Substitutions in a Nanobody Against a Molybdopterin Synthase Sulfur Carrier Subunit

Target, the molybdopterin synthase sulfur carrier subunit from Chloroflexota: MQITVRLAEPFWRSVGQRNLELELAEGARVADLLTVLHQRYPALVKEFTETPPHVFVGEREVTPETPLTDGGRVHLVWPIAGGSTQDD

Starting nanobody, numbered sequentially along the chain: QVQLQESGGGLVQPGGSLRLSCAASGSISSAFFVGWYRQPPGKQREWVATIDSRGATLYADSVKGRFAISRDNAKNTVYLQMNDLKPEDTAVYYCNAGSLGRASWGQGTQVTVSS

Computed backbone of the complex, before any changes:
Amino acid sequence: MQITVRLAEPFWRSVGQRNLELELAEGARVADLLTVLHQRYPALVKEFTETPPHVFVGEREVTPETPLTDGGRVHLVWPIAGGSTQDD
Amino acid sequence: QVQLQESGGGLVQPGGSLRLSCAASGSISSAFFVGWYRQPPGKQREWVATIDSRGATLYADSVKGRFAISRDNAKNTVYLQMNDLKPEDTAVYYCNAGSLGRASWGQGTQVTVSS
């Protein structure tokens, strides 16, 4: 199945792309998506584990156990340390 | 919320081995990521190793082949086996564990590799 992942600023800079297209096995969950991201983009491992992102499908925050659907769009948003103000 | 405490650090000769432990106060089985980081003297904290909920491991290039991360969910503990230690491995080592949008960090344990 095809999944589109959008990375929030500034975290896409570690990868050089805001949107990533990934192929996952049928029945994949959010946890499987994150593992593939770590394998393909090792530069993200620090950001994923040091300050884990919030993950959204649409407006709903999801968990690692949440199943994904073909053509799904997933947004990764990292918390900004020390503040409630969003970045530019 | 999980509280973490590292142990097993110390002073060791180059070429020696240490095993670090990261004990959790709550269930670590719900943590999607468990990782080890280190902060060398006067430098920024750097990633060392990660183990995910499926047991898959990833390592920084500087430690591949020398360090091994493992987790024992029944004991609520994560380990870092460090072999063939070098002076550049000298740092405070931190474990972390978490899931999406949240992580807990330990207080750190000192590892000093000195001739």

All structures and binding effects described here are computed estimates, which only experiment could confirm.

Design 1. The substitutions evaluated were L100F and G101A, and the resulting nanobody was predicted to bind more loosely than the parent sequence. Both added bulk to CDR3, but neither sequence could be placed confidently on the target, so no contact explained the result.

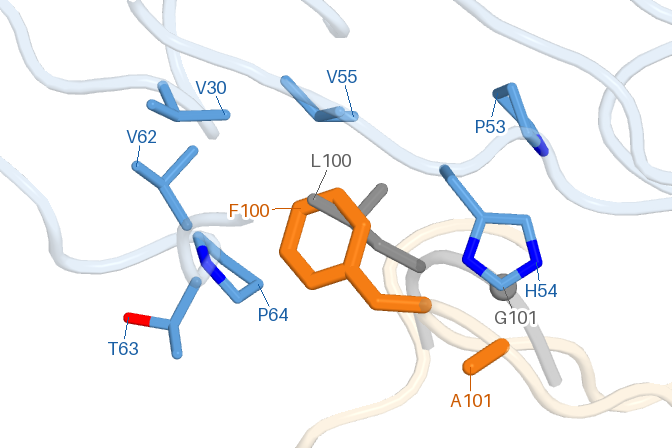
L100F and G101A near target Pro53, Val55 and Pro64, with old side chains gray, new ones orange and target residues blue. Here and below, any dashes link polar atoms that lie close in one sampled model; some don't hold up in repeat predictions, and the text doesn't count them.

Design 2. The variant carrying T50L and A103L behaved as a compromised binder in the predictions. It placed larger hydrophobic side chains in CDR2 and CDR3. The binding mode remained uncertain, and the two effects could not be separated.

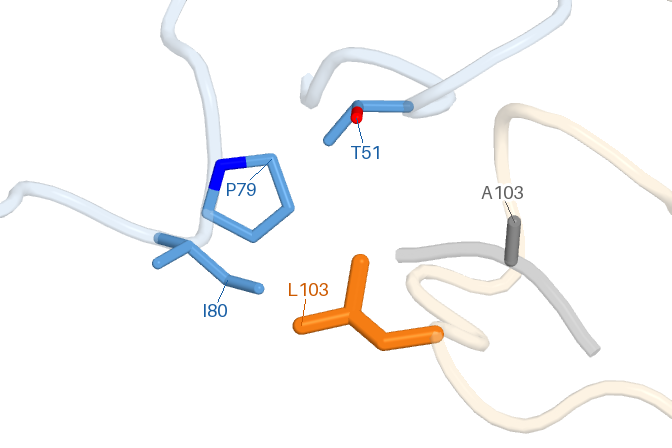
A103L near target Thr51, Pro79 and Ile80, with the old binder laid onto the new pose.

Design 3. F33M weakened predicted affinity for the target. A flexible thioether replaced a rigid aromatic ring in CDR1, although no dependable structure showed what either touched.

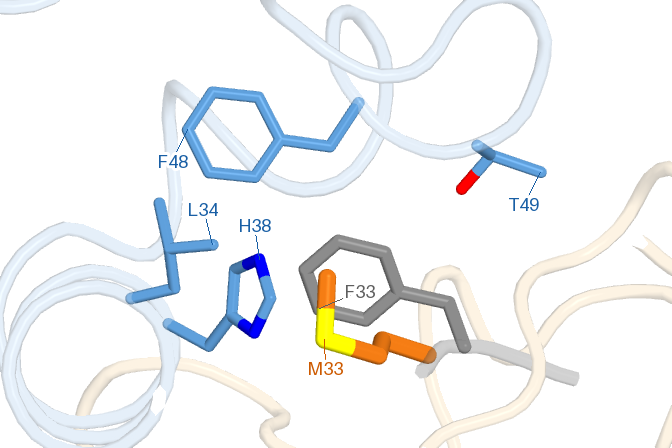
F33M near target Leu34, His38, Phe48 and Thr49.

Design 4. With F33Y in place, the parent sequence was expected to remain the better binder. This substitution kept the ring and added a hydroxyl, but its contacts were equally unresolved.

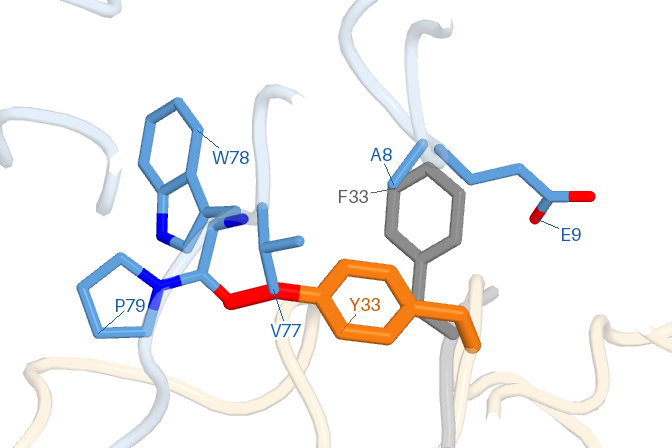
F33Y near target Glu9, Trp78 and Pro79, with the old binder laid onto the new pose.

Design 5. G101L was computed to be detrimental to binding relative to the parent sequence. Leucine allows fewer backbone conformations than glycine and may have constrained CDR3, though no reliable pose supported this inference.

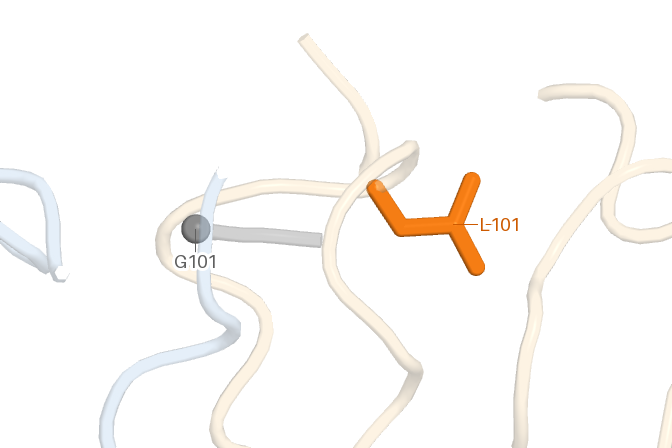
G101L, with the old binder laid onto the new pose and no target residue close enough to draw.

Design 6. According to the model, F32M with L58Q probably impaired recognition of the target. CDR1 lost an aromatic ring and CDR2 gained a polar amide. With the orientation still unsettled, neither could be singled out.

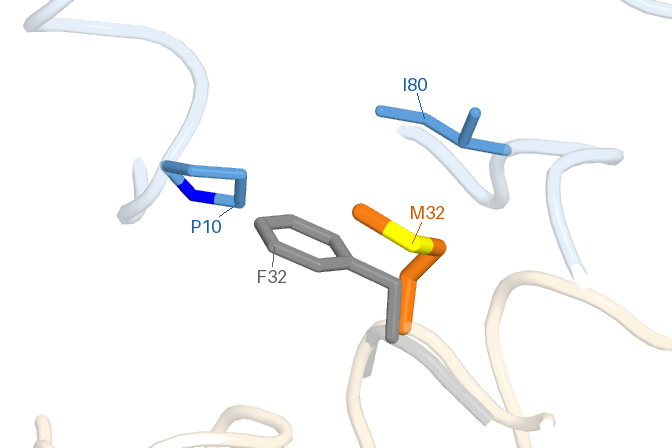
F32M near target Pro10 and Ile80, with the old binder laid onto the new pose.

Design 7. Evaluation of D52S gave a looser predicted binder than the parent sequence. Serine shortened this CDR2 side chain and removed its charge, but there were no trustworthy contacts to compare.

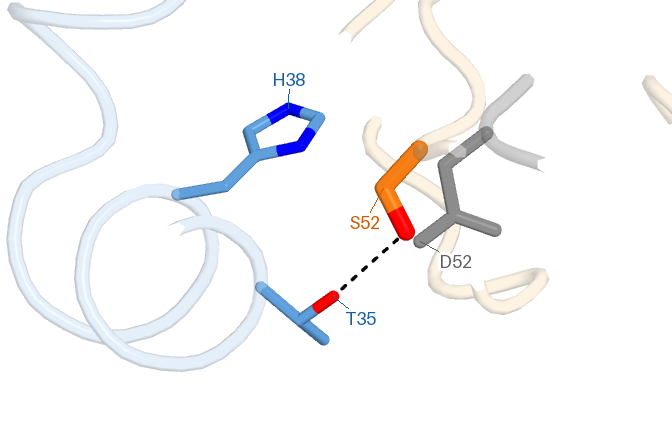
D52S near target Thr35 and His38.

Design 8. Variant L58Y behaved as a greatly improved binder in the predictions. Whereas the parent sequence had no well-defined pose, this design did, with Tyr58 of CDR2 packed against the target's helical residues His38, Gln39 and Val45. A broad ring with a polar tip plausibly suited this partly polar, partly hydrophobic patch better than leucine. The design became the parent sequence.

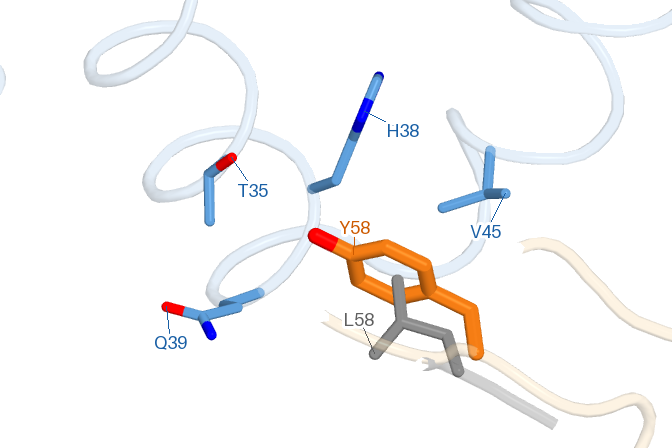
L58Y near target Thr35, His38, Gln39 and Val45.

Design 9. G101Y sharply weakened predicted affinity. In the parent sequence, the backbone of Gly101 formed a hydrogen bond with that of target Pro53; with tyrosine, the complex was no longer well defined. Such a close backbone approach probably left little room for a side chain, in keeping with the result for G101L.

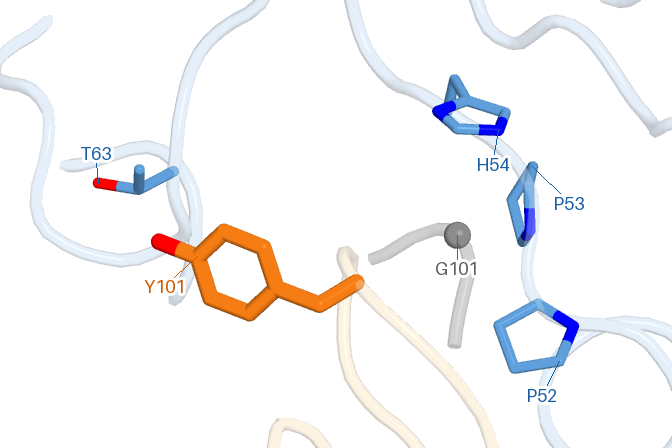
G101Y near target Pro52, Pro53 and His54, with the variant laid onto the earlier design's pose.

Design 10. With S53Q introduced, the parent sequence was expected to be much the better binder. Ser53 in CDR2 had only grazed target Ala31, and Gln53 only grazed target Glu65. Elsewhere, the nanobody's Thr50 gained a hydrogen bond to target Thr49, and its Leu100 gained packing against target Leu34. These contacts did not account for the decline.

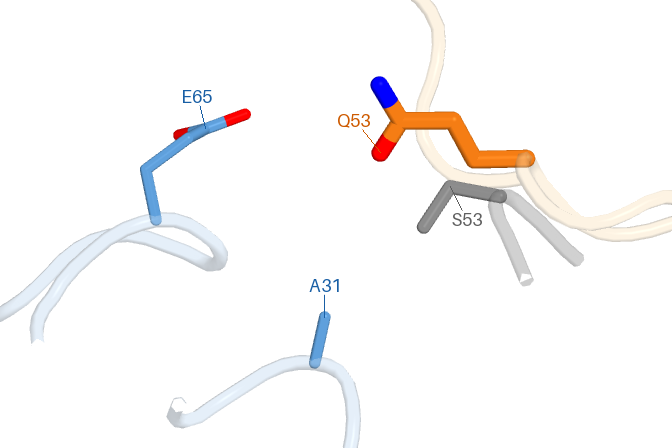
S53Q near target Ala31 and Glu65.

Design 11. A103D was computed to be highly detrimental to binding. Ala103 in CDR3 had rested against target Pro52, whereas the aspartate variant could not be positioned reliably. A carboxylate is costly to remove from water, and the nonpolar proline ring probably offered nothing in return.

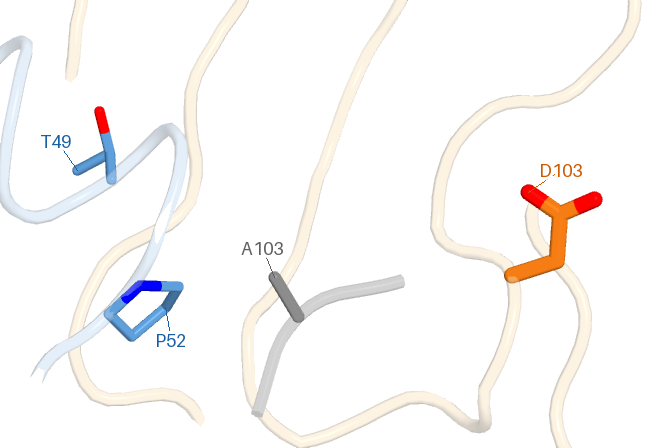
A103D near target Thr49 and Pro52, with the variant laid onto the earlier design's pose.

Design 12. According to the model, F32Y with T50Y probably caused a large loss of recognition. Phe32 had lain against target Ala31, Leu34 and Pro64, and Thr50 against target Val45 and Thr49. After substitution, no dependable binding mode remained. Crowding at position 50, the greater change in size, was a possible cause, but neither substitution was tested alone.

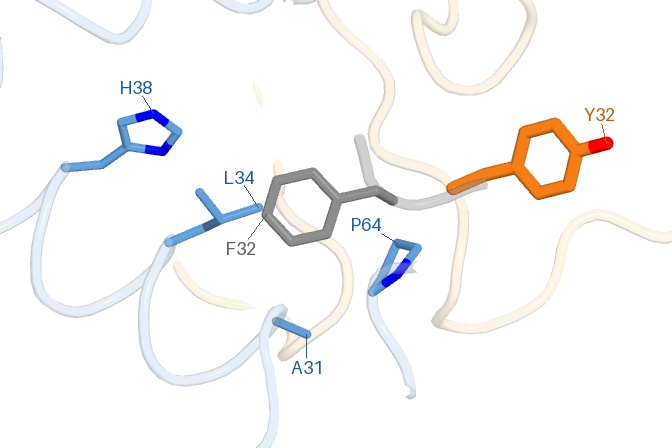
F32Y near target Ala31, Leu34 and Pro64, with the variant laid onto the earlier design's pose.

Design 13. The pair evaluated was F32Y and A103V, and the resulting nanobody was predicted to bind more tightly than the parent sequence. Tyr32 kept the contacts with target Ala31, Leu34 and Pro64 and also reached target Phe48. Val103, like alanine, lay against target Pro52, but offered more nonpolar surface. Fuller packing at either site could have produced the gain. Tolerance of Tyr32 here also cast suspicion on T50Y in design 12. Both substitutions joined L58Y in the new parent sequence.

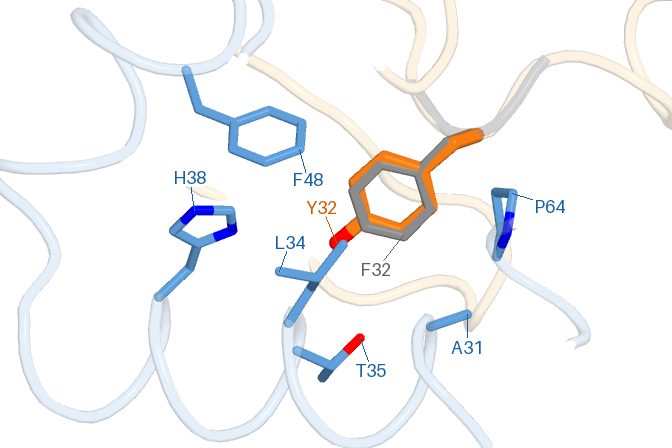
F32Y near target Ala31, Leu34, Phe48 and Pro64.

Design 14. The variant carrying D52F and A56L behaved, in the predictions, as a binder roughly equivalent to the parent sequence. In CDR2, Asp52 had formed a hydrogen bond to target Thr35; Phe52 instead packed against target His38, Val45, Phe48 and Thr49. Ala56 had brushed target Thr35 and Gln39, while Leu56 settled against Thr35. The nanobody's Tyr58, however, lost its packing with target Gln39. The gains and losses apparently balanced, and the parent sequence was kept.

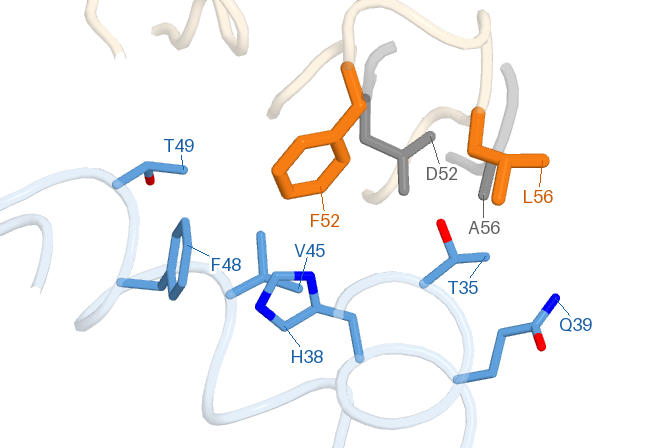
D52F and A56L near target Thr35, His38, Val45 and Phe48.

Design 15. F33Y, now in the current parent sequence, greatly weakened predicted affinity. Phe33 had packed against target Phe48, Thr49 and Pro52. Tyr33 kept Phe48 but exchanged the others for target His38, and the nanobody's Tyr32 and Leu100 both lost contact with Phe48. The hydroxyl probably fitted poorly in this hydrophobic cluster, shifting the ring and disturbing its neighbors.

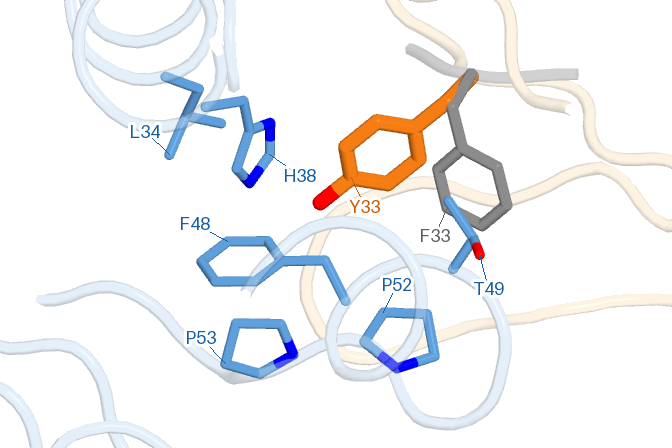
F33Y near target His38, Phe48, Thr49 and Pro52.

Design 16. With F33Y and Y58L combined, the parent sequence was expected to remain by far the better binder. Phe33 had engaged target Phe48, Thr49 and Pro52, and Tyr58 target His38, Gln39 and Val45, but the variant had no clear placement. Since F33Y alone had retained a pose, the comparison supported an anchoring role for Tyr58.

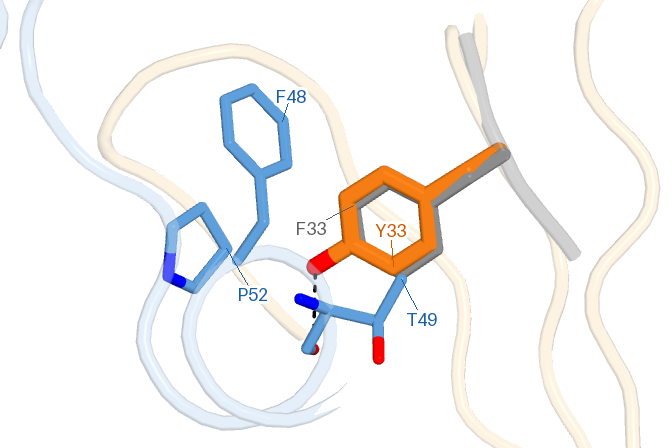
F33Y near target Phe48, Thr49 and Pro52.

The best sequence overall was design 13, carrying F32Y, L58Y and A103V: QVQLQESGGGLVQPGGSLRLSCAASGSISSAYFVGWYRQPPGKQREWVATIDSRGATYYADSVKGRFAISRDNAKNTVYLQMNDLKPEDTAVYYCNAGSLGRVSWGQGTQVTVSS

It was predicted to bind far better than the starting nanobody, with moderate confidence in the modelled interface.

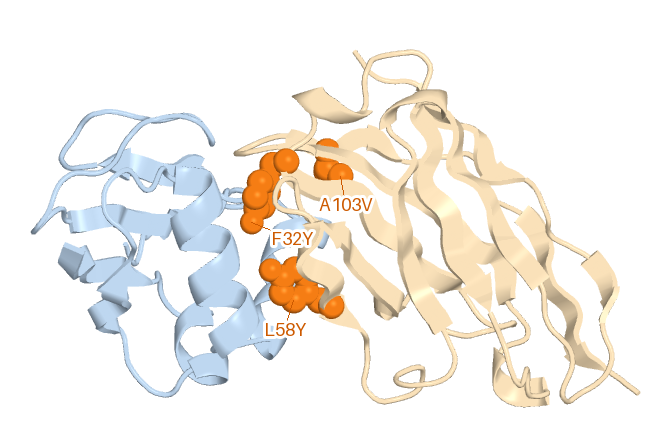
The final complex, with the target pale blue, the nanobody pale orange and side chains that differ from the start as orange spheres.

The predictions favored aromatic and hydrophobic packing on the target's helices and adjoining loops. The clearest preference was for tyrosine at nanobody position 58, against target His38, Gln39 and Val45. Around target Phe48, they favored phenylalanine at 33, accompanied by an aromatic ring at 32 and leucine at 100. Position 103 suited a small nonpolar side chain against target Pro52, and position 101 suited glycine, whose backbone bonded to target Pro53.

Polar contacts complemented this packing. Nanobody Asp52 formed a hydrogen bond to target Thr35, although phenylalanine was tolerated there alongside Leu56. Arg54 formed salt bridges with target Asp32 and Glu65. In the framework, Tyr37 hydrogen-bonded to target Thr49 and the backbone of Lys46 and Glu50, while Trp47 packed on target Val45 and Lys46, and Trp105 on target Glu50. Asn96 in CDR3 bonded to the backbone of target Thr49. Arg54, Asn96 and these framework residues were never varied, so their importance was inferred from structure alone.

The predictions disfavored bulk at nanobody position 101, negative charge at 103, tyrosine or methionine at 33, serine at 52, glutamine at 53 and leucine at 58. Less certainly, they favored keeping a compact residue such as threonine at 50, against target Val45 and Thr49.